Mutating a nanobody against a DUF3343 domain-containing protein

The surface this nanobody covers has two parts: a short loop, and a strand rich in lysine and arginine that leads into a helical tail. Both belong to the target, a DUF3343 domain-containing protein from Tissierellia. All structures and binding effects here are computed, and none comes from an experiment.

Target sequence: MREEKYYIVILESKNHAVQLIYILENLGYKRFRLISAPCQIRAGCDFGIEFKNLSDLKIIKNETNRLNTKIKGIYSIERKNKKKIIRKLNHLI

Starting nanobody: DVQLVESGGGLVQAGGSLRLSCAASGFTSSTVYSYWGRQAPGKGREWVSGIEANSGSTAYASSVKGRFTISRDNAKNTLYLQMNNLKPEDTALYYCARTVLISPGQEEVYELHWGQGTQVTVSS

This is the structural model for those sequences.
């Protein structure tokens, strides 16, 4: 099993997540992905923005504010052996 | 140690049905979510269906909705997936998974466990 750490931001609505990913791509950012997440914590998947470096949260916050919407949740995901550790980092909102 | 053991896979003709079971053992009482995933040859893992421990709310991937039903028996600590009207594209290794809350509070920490899987092969 590979060991990887990444982050996911969940917005208030799926529509806002789709809008945000388009905005980020139009600004030239290529390192953000739109994903179905988190499918592992609750029934049903939301759309989330996946990114690898926590420093990029600032970019997401800035563009979320320009959309007049709010971050609903922030998670870190780390996979190790047969385990996946999910941290809800909502203190960072 | 925690353990998830899937069973009920096999070879079935298209249009047929199978019922998968996932027996859990060694877990503490903090389960928040249980789900089935699958992995077809040469493809990534796909979430199939999940059930929330407290509310019992269920959800399904669009590819299986109306054909698959997730359920559980808490007394037996067992998760089920009833698969009806099976198609060749449902061929995959099916695994169950369980997410537990290991640290409550402001920064919640969850741990995800999964089993080895059971093979489902649907012939045309």

Numbering is sequential along each chain and follows no antibody scheme. At the start, binder Tyr33, Tyr35, Trp47, Glu52, Ala59 and Thr99 meet the target loop, Cys39 to Cys45, while the binder's CDR3 loop pairs with the target strand, Lys83 to Lys88. Each candidate carries one mutation in the parent sequence, the best nanobody so far, and is compared with it. A mutation is carried forward only where stated.

1. What happens on changing glutamate 111 to aspartate in CDR3? Prediction: This candidate is a poorer predicted binder. Glu111 forms a salt bridge with target Lys83 and rests against target Ile85. Aspartate keeps the charge but may lack the reach, though the candidate has no reliable pose to show this.

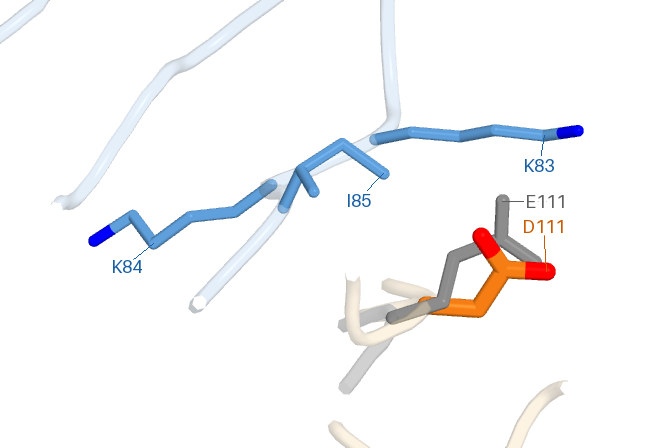
Glutamate 111 (gray) to aspartate (orange), overlaid on the parent pose, with target Lys83, Lys84 and Ile85 (blue). Here and below, any dashes link polar atoms that lie close in one sampled model; only those that persist from model to model count as bonds in the text.

2. What about tyrosine 110 to valine, next door? Prediction: Predicted binding is reduced. Tyr110 lies against target Ile41 and Ile86, spanning loop and strand, and pairs its backbone with the latter. The candidate's placement is uncertain, but valine is probably too small to fill this space.

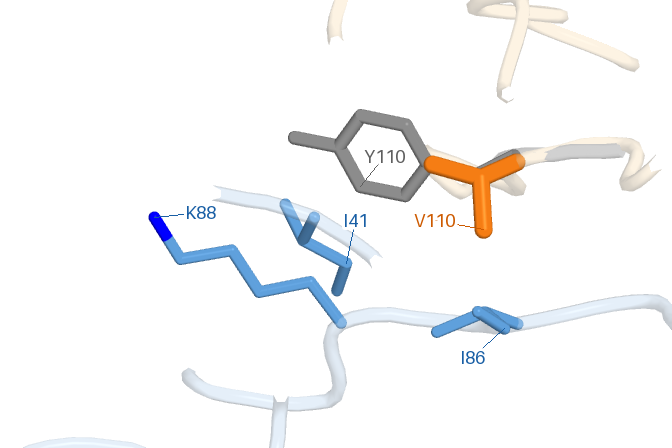
Tyrosine 110 to valine, overlaid on the parent pose, with target Ile41, Ile86 and Lys88.

3. How does threonine 99 to valine, early in CDR3, fare? Prediction: It gives a poorer predicted binder, with no dependable pose. Thr99 hydrogen-bonds to the backbone of target Gln40. Valine has a similar shape but no hydroxyl, which suggests that this bond matters.

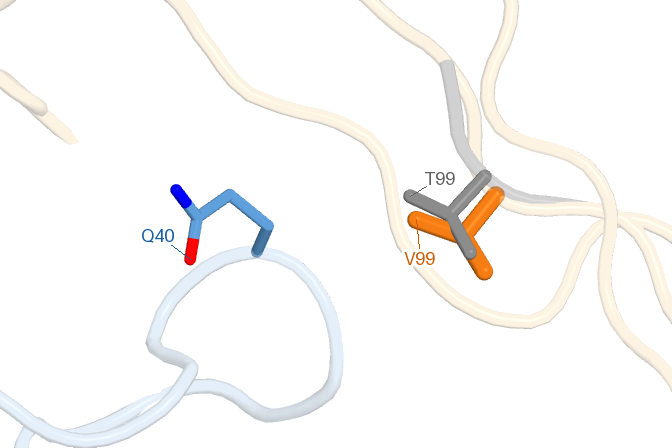
Threonine 99 to valine, with target Gln40.

4. What follows from leucine 112 to valine, late in CDR3? Prediction: Predicted binding is improved, and Val112 joins the parent sequence. Leu112 touches target Gln40 and Lys84. Valine gives up the first contact but keeps the second, including a backbone hydrogen bond. Its branching near the backbone favors an extended chain, which may steady the strand pairing.

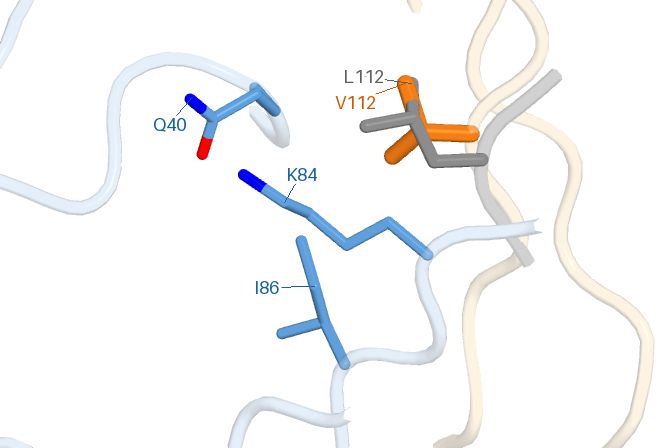
Leucine 112 to valine, with target Gln40, Lys84 and Ile86.

5. What does glutamate 52 to phenylalanine do in CDR2? Prediction: Predicted binding is essentially unchanged, so Glu52 stays. The ring still meets target Arg42 but loses glutamate's packing and hydrogen bond with target Ala43. Elsewhere, binder Tyr33 leaves target Ile41, while binder Glu108 gains a salt bridge to target Lys88. These changes may offset one another.

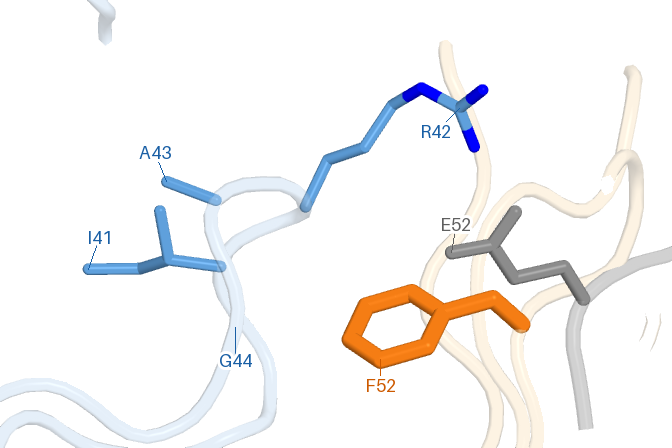
Glutamate 52 to phenylalanine, with target Ile41, Arg42, Ala43 and Gly44.

6. What comes of valine 109 to tyrosine in CDR3? Prediction: The candidate is a much poorer predicted binder. Val109 sits against target Arg87, whereas the tyrosine version cannot be placed with confidence. A large ring may crowd the paired strands.

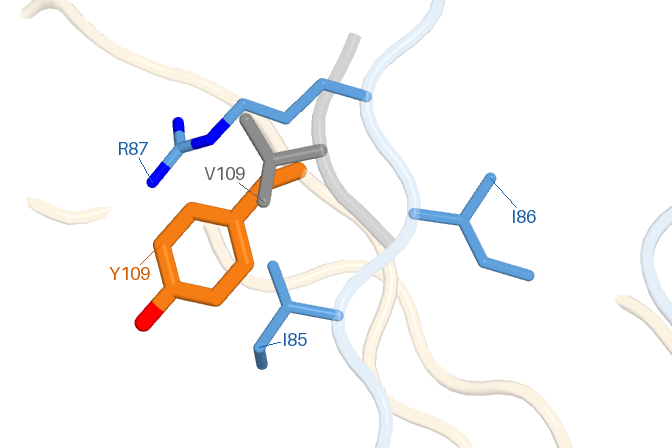
Valine 109 to tyrosine, overlaid on the parent pose, with target Ile85, Ile86 and Arg87.

7. How does glutamate 111 to aspartate fare with Val112 present? Prediction: Predicted binding is greatly reduced. Glutamate reaches target Lys83 and Ile85, while aspartate again yields no trustworthy pose. Side-chain length seems to count as well as charge.

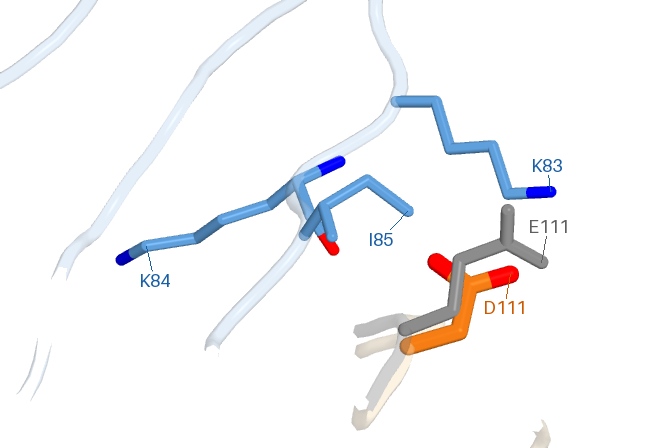
Glutamate 111 to aspartate, with target Lys83, Lys84 and Ile85.

8. What is the effect of tyrosine 110 to isoleucine? Prediction: The result is a poorer predicted binder of uncertain placement. In this parent sequence, Tyr110 touches target Ile41 and pairs its backbone with target Ile86. Hydrophobic character alone apparently cannot replace the long, flat ring.

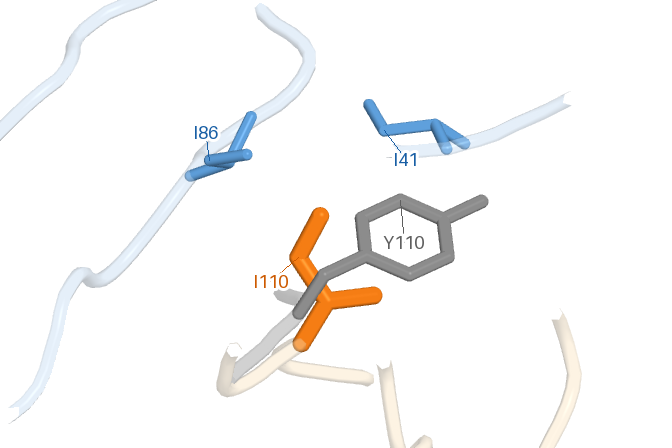
Tyrosine 110 to isoleucine, overlaid on the parent pose, with target Ile41 and Ile86.

9. And valine 112 to threonine? Prediction: Predicted binding is reduced, and no clear pose emerges. Val112 lies against target Lys84, with their backbones hydrogen-bonded. Threonine swaps a methyl for a hydroxyl, which may be less suited to the hydrocarbon part of that lysine.

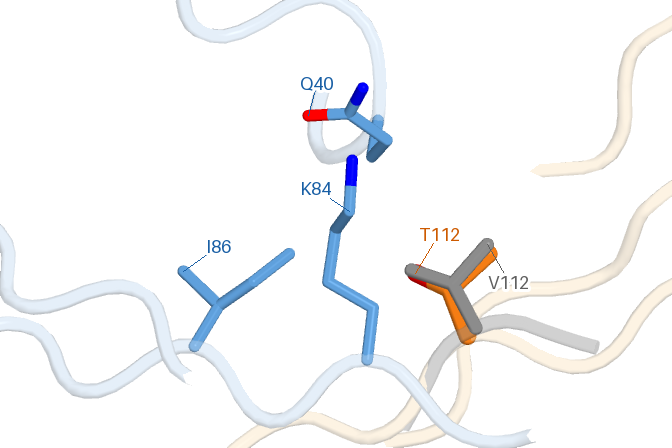
Valine 112 to threonine, with target Gln40, Lys84 and Ile86.

10. What does tyrosine 110 to valine do alongside Val112? Prediction: It makes a far poorer predicted binder. Tyrosine's contacts with target Ile41 and Ile86 cannot be compared with valine's, because the new pose is unreliable. Loss of the ring's packing is again the likely cause.

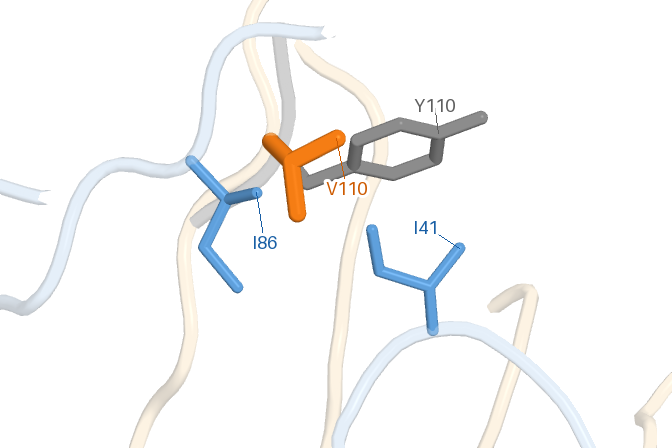
Tyrosine 110 to valine, overlaid on the parent pose, with target Ile41 and Ile86.

11. How about valine 112 to tryptophan? Prediction: Predicted binding is sharply reduced, with no convincing placement. Valine fits beside target Lys84, where tryptophan's bulk may keep the two backbones from pairing.

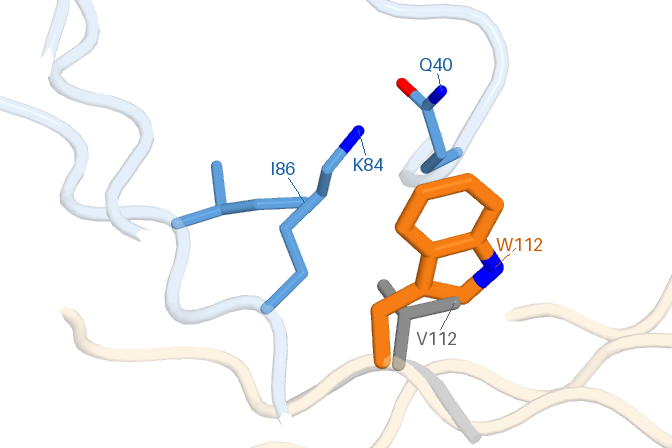
Valine 112 to tryptophan, with target Gln40, Lys84 and Ile86.

12. What happens with serine 57 to lysine in CDR2? Prediction: This is a much better predicted binder, and Lys57 joins Val112 in the parent sequence. Serine only grazes target Ala43, whereas lysine rests against it. Binder Glu108 also gains a salt bridge to target Lys88. That bridge appears in candidate 5 with no net benefit, so fuller coverage of the target loop may be the larger factor.

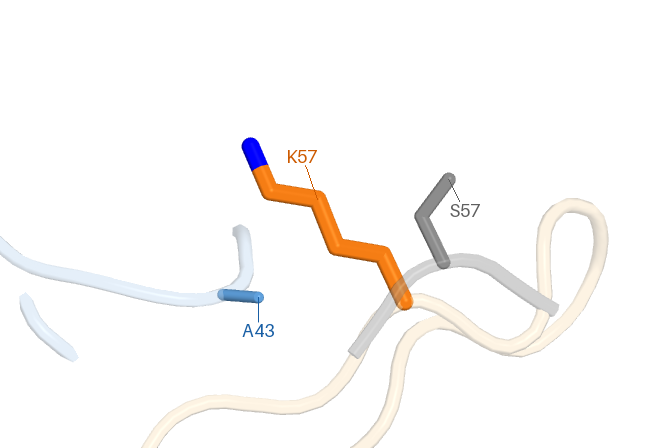
Serine 57 to lysine, with target Ala43.

13. With Lys57 in place, what does glutamate 111 to aspartate do? Prediction: Predicted binding is greatly reduced. Aspartate keeps the salt bridge to target Lys83 but loses glutamate's packing against that residue and target Ile85. Binder Glu108 loses its salt bridge, and binder His113 its contact with target Lys83. Glutamate's extra carbon appears to provide a fit that charge alone does not.

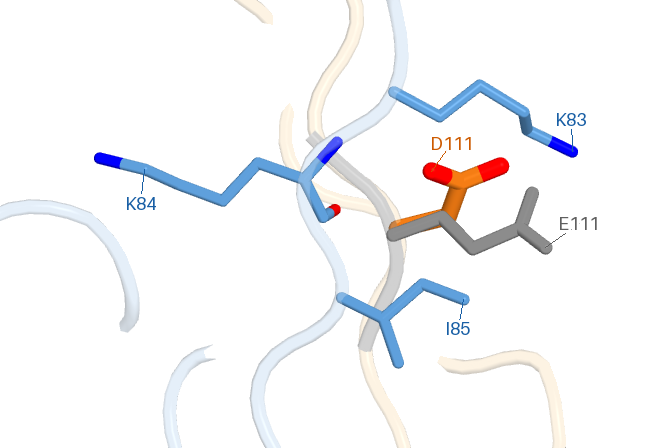
Glutamate 111 to aspartate, with target Lys83, Lys84 and Ile85.

14. What results from valine 112 to aspartate? Prediction: The candidate is a far poorer predicted binder. Aspartate retains the packing and backbone bond with target Lys84 and also touches target Gln40, so the contacts do not explain the result. Partly burying a charge may be costly here.

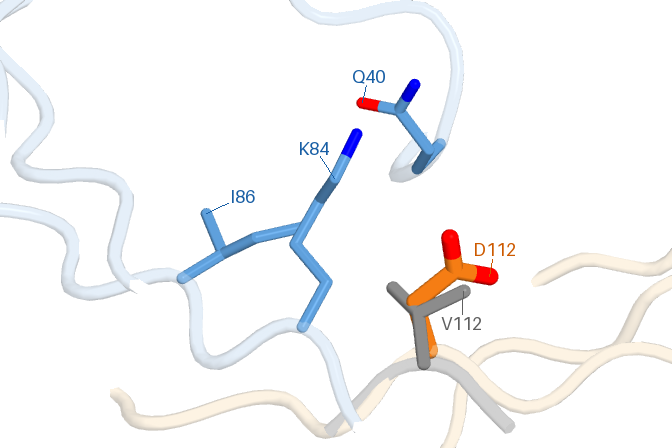
Valine 112 to aspartate, with target Gln40, Lys84 and Ile86.

15. How does tyrosine 110 to glutamine turn out? Prediction: Predicted binding is strongly reduced. Tyrosine lies against target Ile41 and Ile86, but glutamine makes no lasting contact. The nanobody shifts, with binder Glu52 losing its packing on target Arg42 and binder Thr99 its hold on target Gln40. The ring seems to help position the wider interface.

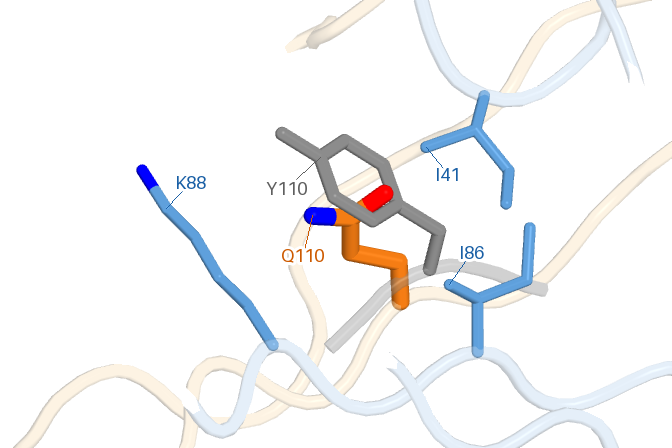
Tyrosine 110 to glutamine, with target Ile41, Ile86 and Lys88.

16. What about glutamate 108 to tyrosine in CDR3? Prediction: This one is a poorer predicted binder. Glu108 holds target Lys88 through packing, a backbone hydrogen bond and a salt bridge. Tyrosine, in a shifted pose, only brushes target Ser36. Replacing the acid with a ring may loosen this end of the strand pairing.

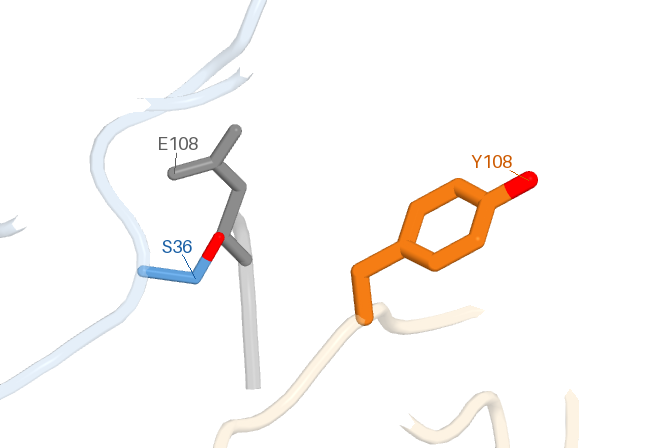
Glutamate 108 to tyrosine, with the parent overlaid on the new pose beside target Ser36.

17. What does glutamate 107 to aspartate do in CDR3? Prediction: Predicted binding is improved, and Asp107 is kept. Glutamate touches only target Leu89. Aspartate also packs against and hydrogen-bonds to target His91, and bonds to the backbones of target Asn90 and His91. Binder Gln106 gains contacts with those two residues, and binder Val112 now meets target Ile86, although binder Glu108 loses its salt bridge and binder Tyr110 its packing on target Ile86. The shorter acid probably sits at a better distance for bonding to the helical tail.

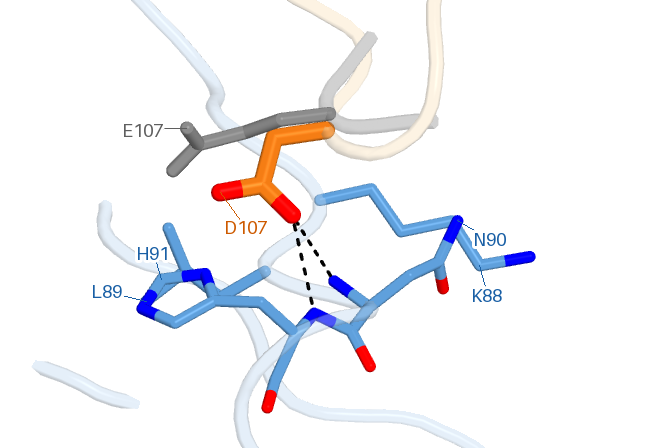
Glutamate 107 to aspartate, with target Lys88, Leu89, Asn90 and His91.

Candidate 17 is the best overall, combining leucine 112 to valine, serine 57 to lysine and glutamate 107 to aspartate. It is a far better predicted binder than the start, and its interface is modelled with confidence.

Final nanobody: DVQLVESGGGLVQAGGSLRLSCAASGFTSSTVYSYWGRQAPGKGREWVSGIEANSGKTAYASSVKGRFTISRDNAKNTLYLQMNNLKPEDTALYYCARTVLISPGQDEVYEVHWGQGTQVTVSS

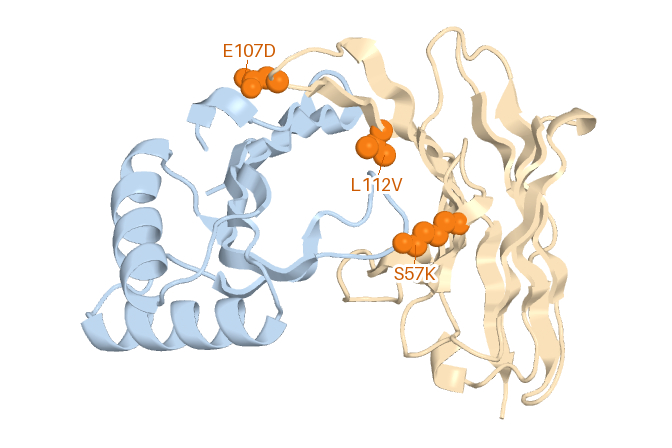
The final complex, with the target pale blue, the binder pale orange and the mutated side chains Lys57, Asp107 and Val112 as orange spheres.

What does this target want from a binder? The predictions favor a CDR3 whose positions 108, 110 and 112 pair backbone to backbone with target Lys88, Ile86 and Lys84. Along that stretch of the binder they favor glutamate at 108, compact valine at 109, a tyrosine ring at 110, the full length of glutamate at 111 and small, nonpolar valine at 112. A short acid at binder position 107 suits the helical tail. At the target loop they favor a hydroxyl at binder position 99 and the reach of lysine at 57, while 52 accepts glutamate or phenylalanine. Binder Tyr33, Tyr35 and Trp47 also cover the loop, but remain untested.

The predictions argue against removing the ring at binder position 110, shortening the acid at 111, dropping the hydroxyl at 99, placing large rings at 108, 109 or 112, and making 112 polar or acidic. Even beside this positively charged strand, an acid appears to help only where its position and length fit.